# Nanobody edits against A-type ATP synthase subunit F

The target is subunit F of an archaeal A-type ATP synthase, or possibly one domain of it.

Target sequence: MEIGVIGSDEFTLGFRLAGVRRVFVADKSNYQEKMQEAIADANIGILAVNAEDLQYLPANMKTKVLDSIQPVVVPVGGDQSDLREKVKKVIGVDLYKTEDE

Starting nanobody: QVQLQESGGGLVQAGGSLRLSCTTSGRTSNIYLYSWFRQAPGEEREFVGAIRYRSTRTYYADSVKGRFTISRDNAKNTFYLQMNSLKTEDTAVYYCAALVVEKDGSAEIYYFYWGQGTQVTVSS

Folding the sequences together gives this model.
């Protein structure tokens, strides 16, 4: 099980530099389809998402995504000013370690 | 698929400058970006900076912004790290890396290829 990320090219870049390998590049026009595929990906245990992008999902799907346990969906960013710094710290420490993948 | 070799490391006094080079070979068609990392003894490998392969867009760790500059010359399969205003805390083994991309369905899969490292030592 690995970490995946879904979002714009800009949003996902920091995760890619931090070592996240499985990336779903998405924008408003295809976000719902990409999210369905990301949630169904058996290789992903944790899925990072841009909290602001959740608005592109229908309400019933947004609830289903946020309640997911495989993958566990982790919203990042949005109105929380310190989330970017928290992601950099966690990704820098956890994703650069050479542990079993 | 991609081989990388650093050069240009060495001993320099604090406040000085040094330029590292990284030459790449092998399959370069799916390179997404070039990057530099560094690792001091007993520490985790740390991101230094990156440059997109197909644009001039660059990214830097906060600790080096304003002092370090990344550039590339794709015709020579080479990219560079210009280090100015060096501090003793910049002492580390510097690694160049290439981040490549492959498709897997709707996902894009990203892989790093690494150089062997070059020592930079900044003395006071």
């Amino acid at each position: 099980m690995e970490i995946g990320v879904i979002g714009s090219d800009e949003f996902t870049l920091g995760f890619r530099l931090a070592g996240v390998r499985r990336v779903f590049v998405a924008d408003k026009s295809n976000y719902q389809e990409k999210m369905q595929e990301a949630i169904a990906d058996a290789n992903i245990g944790i899925l990072a998402v841009n909290a602001e992008d959740l608005q592109y999902l229908p309400a019933n799907m947004k609830t289903k995504v946020l309640d997911s346990i495989q993958p566990v969906v982790v919203p990042v960013g949005g109105d929380q000013s310190d989330l970017r710094e928290k992601v950099k710290k966690v990704i820098g420490v956890d994703l650069y370690k050479t542990e079993d993948e | 698929q991609v081989q990388l070799q650093e050069s240009g490391g060495g001993l320099v006094q604090a406040g000085g400058s040094l330029r590292l080079s990284c030459t790449t070979s092998g399959r370069t068609s799916n390179i997404y970006l070039y990057s530099w990392f560094r690792q001091a003894p007993g520490e985790e490998r740390e991101f230094v900076g990156a440059i997109r392969y197909r644009s001039t867009r660059t990214y830097y760790a906060d600790s080096v912004k304003g002092r370090f500059t990344i550039s590339r010359d794709n015709a020579k399969n080479t990219f560079y790290l210009q280090m100015n205003s060096l501090k003793t805390e910049d002492t580390a083994v510097y690694y160049c890396a290439a981040l490549v991309v492959e498709k897997d369905g709707s996902a894009e899969i990203y892989y790093f290829y690494w150089g062997q490292g070059t020592q930079v030592t900044v003395s006071s």

The site centres on a target helix bearing Asp9, Leu13, Arg16 and Leu17, followed by a loop and strand running through Arg21, Arg22, Val23 and Phe24. The nanobody's CDR1 and CDR2 loops meet the helix, while CDR3 lies along the strand and reaches back to the helix. Numbering is sequential along each chain, not an antibody scheme.

All structures and outcomes here come from computed predictions assessed at the interface, not from measurements. Each mutant is made from, and compared with, the baseline, the best design so far.

## Thr56Gly

Thr56Gly, in CDR2, leaves the ranking about level and is not kept. Neither residue makes a lasting contact with the target, which probably explains the indifference.

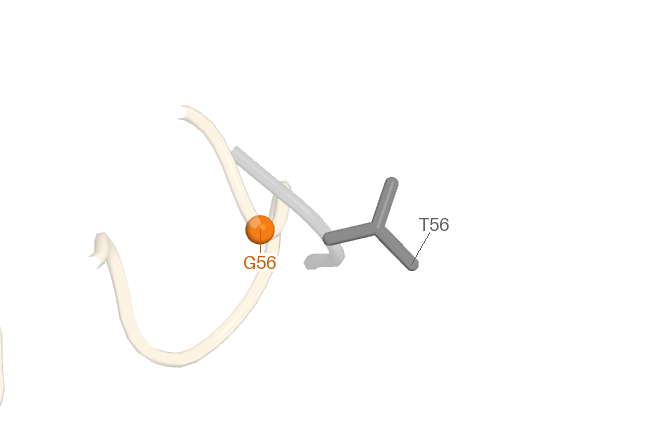
Thr56Gly, with the old side chain gray and the new residue orange; target residues, blue in close-ups, are too distant to appear here. In every panel, a dashed line is a polar contact in that particular model; the text counts only contacts that most of the models share.

## Ile109Tyr and Tyr110Ala

With Ile109Tyr and Tyr110Ala in CDR3, the modelled interface deteriorates. Tyr109 adds packing against target Arg21 and a hydrogen bond to Arg22. Ala110, however, gives up the tyrosine's hydrogen bond to target Arg16, its packing against Arg16 and Val23, and its backbone pairing with Arg21. Target Arg16 also trades its hydrogen bond with binder Tyr32 for a salt bridge with binder Glu108. The losses plausibly outweigh the gains, though neither edit is isolated.

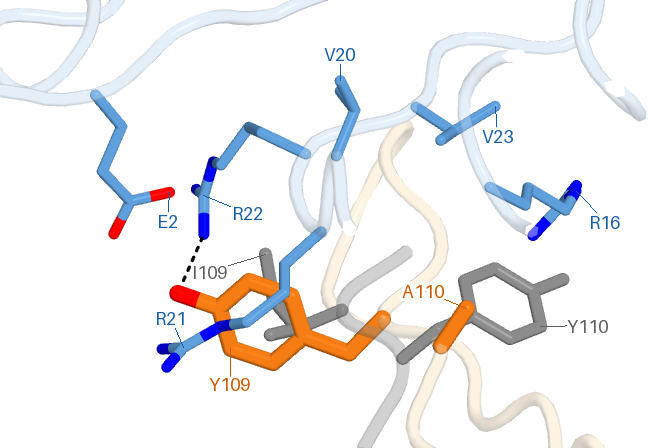
Ile109Tyr and Tyr110Ala near target Arg16, Arg21, Arg22 and Val23.

## Tyr32Ile and Tyr59Phe

The mutant carrying Tyr32Ile in CDR1 and Tyr59Phe in CDR2 ranks far lower. In the baseline, Tyr32 hydrogen-bonds to target Asp9 and Arg16, and Tyr59 rests against target Leu13. The mutant cannot be placed reliably. Isoleucine's inability to make those side-chain bonds is a possible cause, but either edit could contribute.

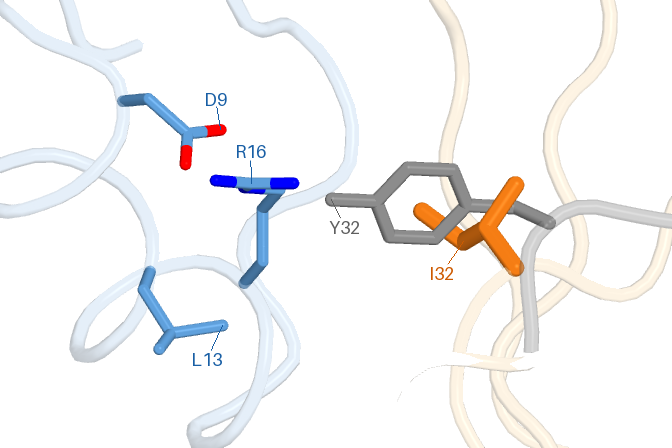
Tyr32Ile beside target Asp9, Leu13 and Arg16.

## Leu33Val

Leu33Val, in CDR1, is expected to give a much weaker binder. Leu33 makes a hydrophobic contact with target Leu17, whereas the valine mutant has no dependable binding geometry. Valine is shorter and branches nearer the backbone, so it may not fill the same space.

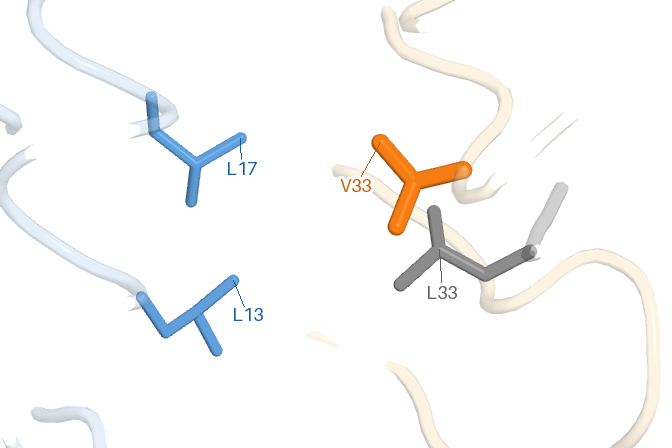
Leu33Val with target Leu13 and Leu17.

## Leu99Trp and Tyr110Met

After Leu99Trp and Tyr110Met in CDR3, the modelled interface deteriorates sharply. Leu99 only grazes target Arg16, while Tyr110 engages both helix and strand. The new arrangement is uncertain: tryptophan's bulk, the loss of tyrosine's ring and hydroxyl, or both could be responsible.

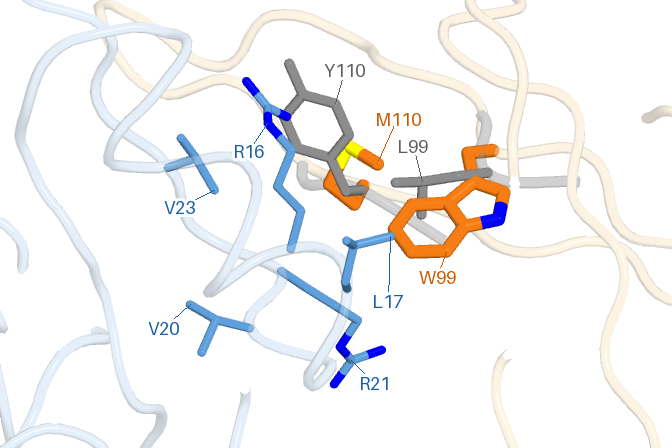
Leu99Trp and Tyr110Met near target Arg16, Leu17, Arg21 and Val23.

## Leu99Gln

Leu99Gln alone ranks lower, and its placement on the target is unresolved. Leucine's marginal contact with target Arg16 does not explain this. Its hydrophobic side chain may instead support the base of CDR3.

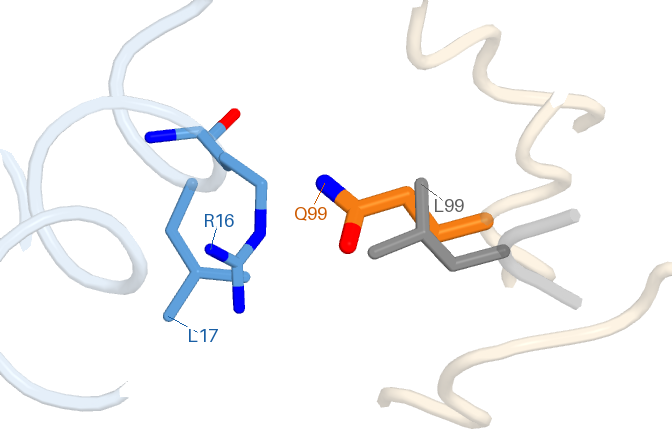
Leu99Gln beside target Arg16 and Leu17.

## Leu99Asp

A much weaker binder is expected from Leu99Asp. An acid might seem suited to nearby target Arg16, yet no trustworthy complex emerges. Together with the glutamine and tryptophan mutants, this suggests a preference for a medium-sized, nonpolar side chain.

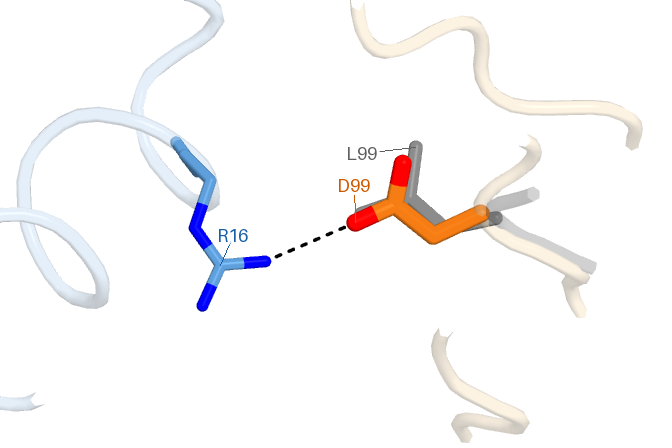
Leu99Asp next to target Arg16.

## Ser106Gly and Tyr111Asp

With Ser106Gly and Tyr111Asp in CDR3, the modelled interface improves, and both edits enter the baseline. Tyr111 merely brushes target Arg21, but Asp111 forms a salt bridge with it, and binder Ile109 now lies against that arginine too. Gly106 retains a backbone hydrogen bond to target Lys34, while shedding serine's hydrogen bond to Glu37 and its packing against Phe24, Lys34 and Glu37. The new charge pair is an appealing explanation, although glycine's flexibility could also help the loop settle.

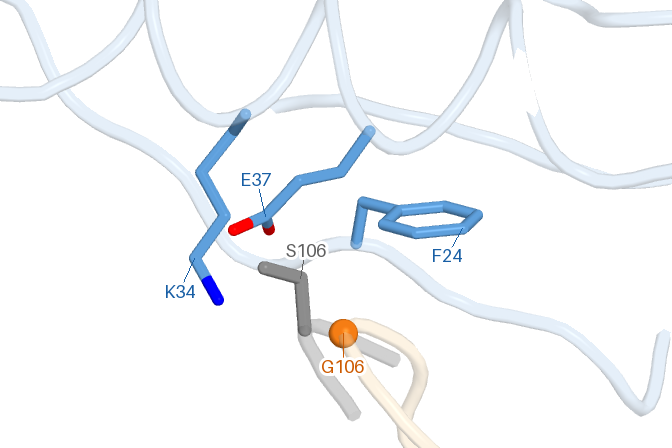
Ser106Gly with target Phe24, Lys34 and Glu37.

## Glu108Val and Ile109Tyr

Combining Glu108Val and Ile109Tyr in CDR3 drops the design far down the ranking. In the baseline, Glu108 pairs its backbone with target Val23, and Ile109 sits against target Arg21 and Arg22. The mutant's position is too uncertain to read contacts from. The edits may disturb the pairing along the strand, but their effects cannot be separated.

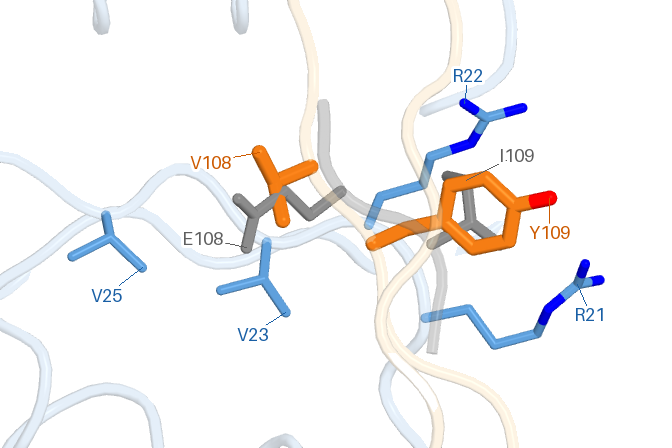
Glu108Val and Ile109Tyr along target Arg21, Arg22, Val23 and Val25.

## Arg52Tyr and Asp111Trp

The mutant with Arg52Tyr in CDR2 and Asp111Trp in CDR3 is expected to be a weaker binder. Salt bridges to target Asp9 and Arg21, respectively, give way to glancing contacts. The nanobody shifts, bringing its Phe47 against target Tyr96, and its Tyr110 loses the hydrogen bond to target Arg16. Aromatic bulk seems a poor substitute for matched charges here.

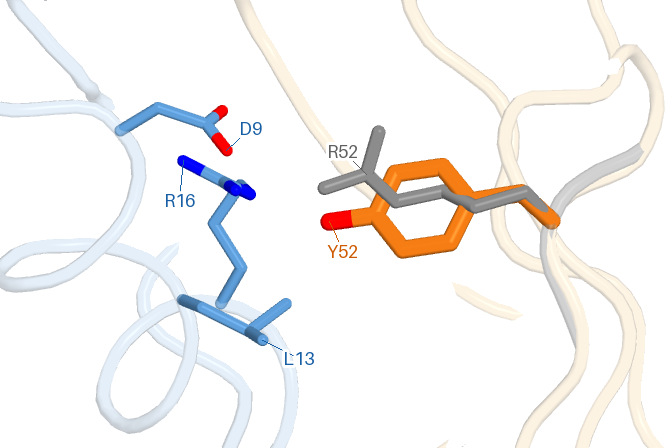
Arg52Tyr near target Asp9, Leu13 and Arg16, with the old binder superimposed on the new pose.

## Arg57Ser

Arg57Ser, in CDR2, ranks about the same, so the baseline stands. Arg57 forms a salt bridge with target Glu10 in the starting design but hardly reaches it in the current baseline. Serine makes no stable contact, and there is apparently little to lose.

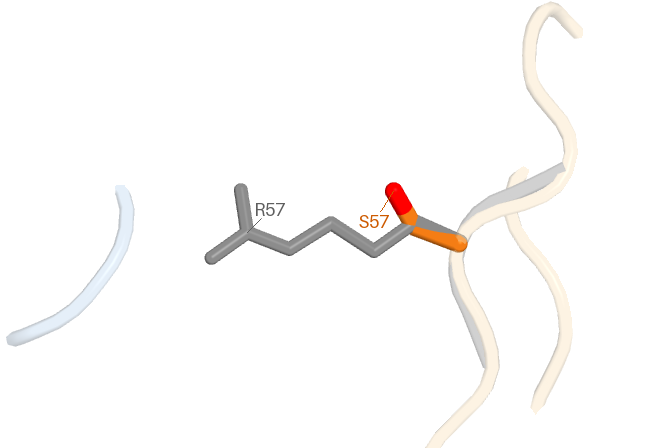
Arg57Ser, with the old binder overlaid on the new pose and no target residue near enough to draw.

## Leu33Ala

The modelled interface deteriorates with Leu33Ala in CDR1. Contact with target Leu17 disappears and the nanobody moves. As with valine, a shorter side chain seems unable to replace leucine, though the contacts do not explain why alanine's setback is milder.

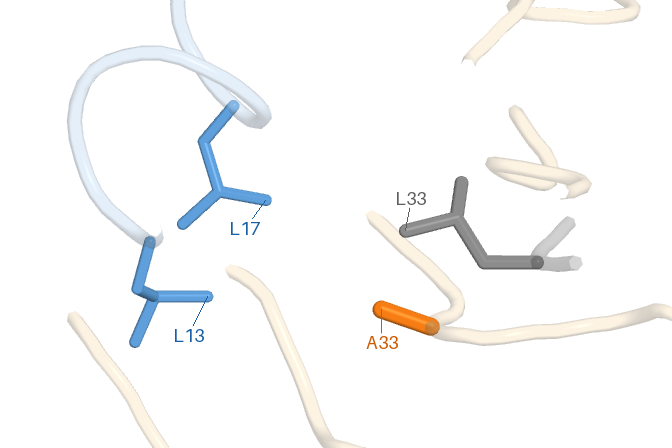
Leu33Ala beside target Leu13 and Leu17.

## Glu108Phe

Glu108Phe, in CDR3, ranks far lower. Backbone pairing with target Val23 survives and the ring adds packing against target Val25, so the contacts do not account for the result. One possibility is that glutamate's negative charge suits this arginine-rich surface even without a steady salt bridge.

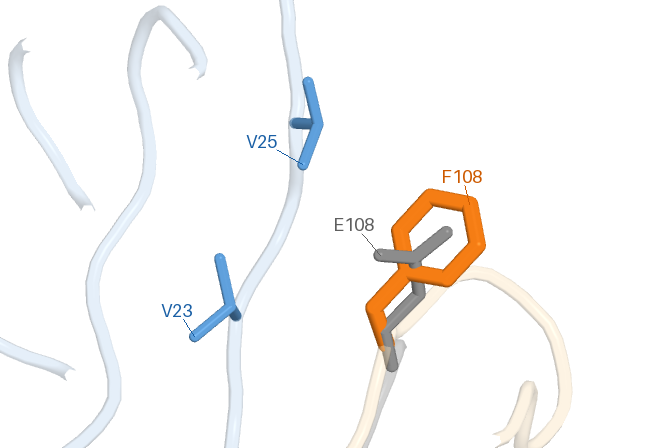
Glu108Phe with target Val23 and Val25.

## Tyr59Asp and Asp104Trp

Tyr59Asp in CDR2 and Asp104Trp in CDR3 are expected to make a far weaker binder. Asp59 scarcely reaches target Leu13, where tyrosine fits closely, and Trp104 forfeits the salt bridge to target Arg22. Target Arg16 also loses its hydrogen bond with binder Tyr110 and sits near the like charge of binder Arg52. Both lost packing and poorer charge matching may contribute.

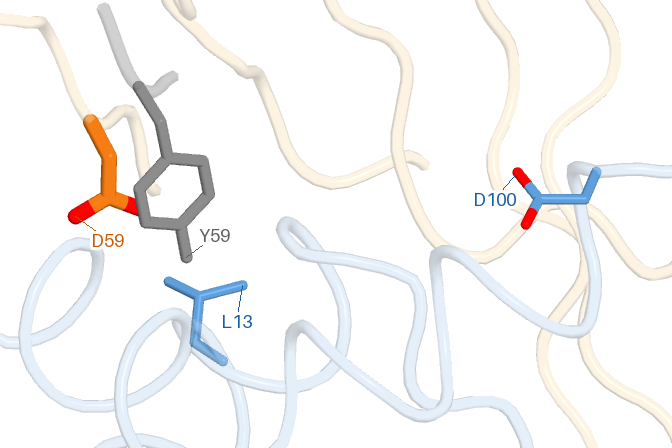
Tyr59Asp near target Leu13 and Asp100.

## Phe112His

Phe112His, in CDR3, ranks higher and joins the baseline. Histidine lies against target Leu17, as phenylalanine does, while binder framework residue Asp62 gains a backbone hydrogen bond with target Gly92. The smaller, more polar ring may let the nanobody seat differently, but its local contacts do not explain the gain.

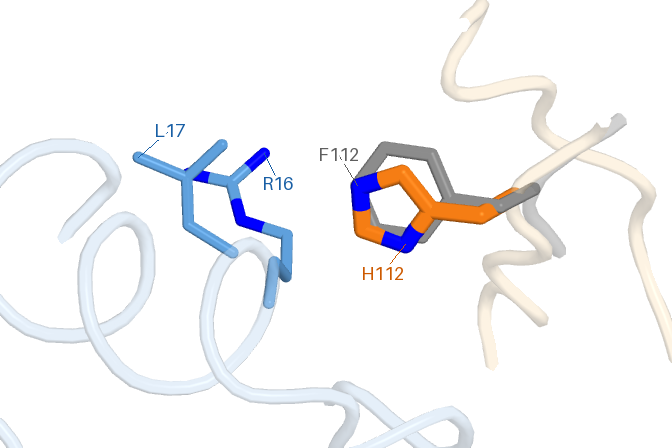
Phe112His beside target Arg16 and Leu17.

## Leu33Ala and Arg52Ile

Under Leu33Ala in CDR1 and Arg52Ile in CDR2, the modelled interface deteriorates. Ala33 loses touch with target Leu17, and Ile52 exchanges the salt bridge to target Asp9 for a faint contact with Leu13. Leu33Ala is already unfavorable alone, so the share due to Arg52Ile is unclear.

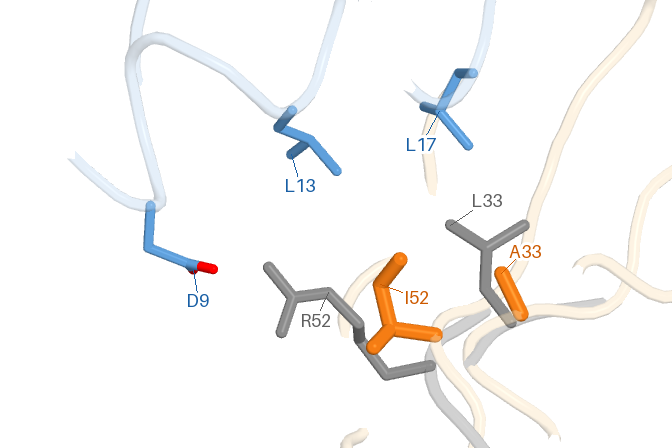
Leu33Ala and Arg52Ile with target Asp9, Leu13 and Leu17.

## The design with Ser106Gly, Tyr111Asp and Phe112His

The best design carries Ser106Gly, Tyr111Asp and Phe112His, all in CDR3. It ranks far higher than the start, and its interface is predicted with moderate confidence.

Final sequence: QVQLQESGGGLVQAGGSLRLSCTTSGRTSNIYLYSWFRQAPGEEREFVGAIRYRSTRTYYADSVKGRFTISRDNAKNTFYLQMNSLKTEDTAVYYCAALVVEKDGGAEIYDHYWGQGTQVTVSS

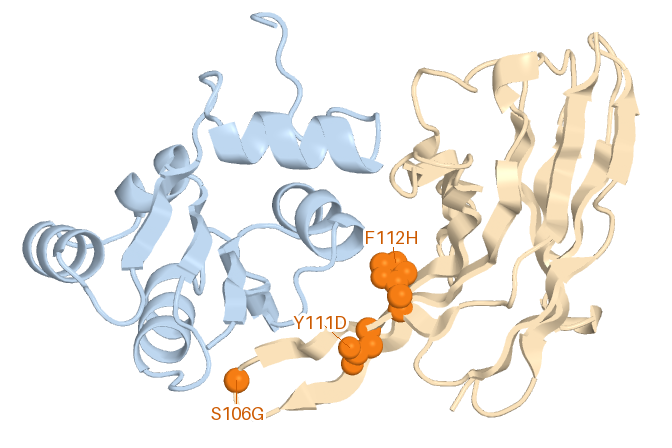
The whole final complex, target pale blue and binder pale orange, with side chains that differ from the start as orange spheres.

## What this target wants from a binder

Along the target's loop and strand, the predictions favor an acidic CDR3 that pairs through its backbone. Binder Asp104 and Asp111 form salt bridges with target Arg22 and Arg21, binder Ile109 lies against both arginines, and binder Glu108 and Tyr110 supply the backbone bonds.

At the helix, they favor polar partners for the charges and close packing around the leucines. Binder Tyr32 and Tyr110 hydrogen-bond to target Arg16, and binder Arg52 pairs with target Asp9. Binder Leu33, Phe47 and His112 surround target Leu17, while binder Tyr59 covers target Leu13. Binder Phe47, Tyr59 and Asp62 also reach the target segment from Ile91 to Leu95.

Single edits to the binder argue against shortening Leu33, making Leu99 polar or replacing Glu108 with phenylalanine. The case for Tyr32, Arg52, Tyr59, Asp104, Gly106, Ile109, Tyr110 and Asp111 is less direct, resting on contacts and paired edits. Positions 56 and 57 tolerate the smaller residues tried. Overall, the predictions favor matched charge and fit over added bulk: every mutant that places an aromatic ring at a previously nonaromatic position ranks lower.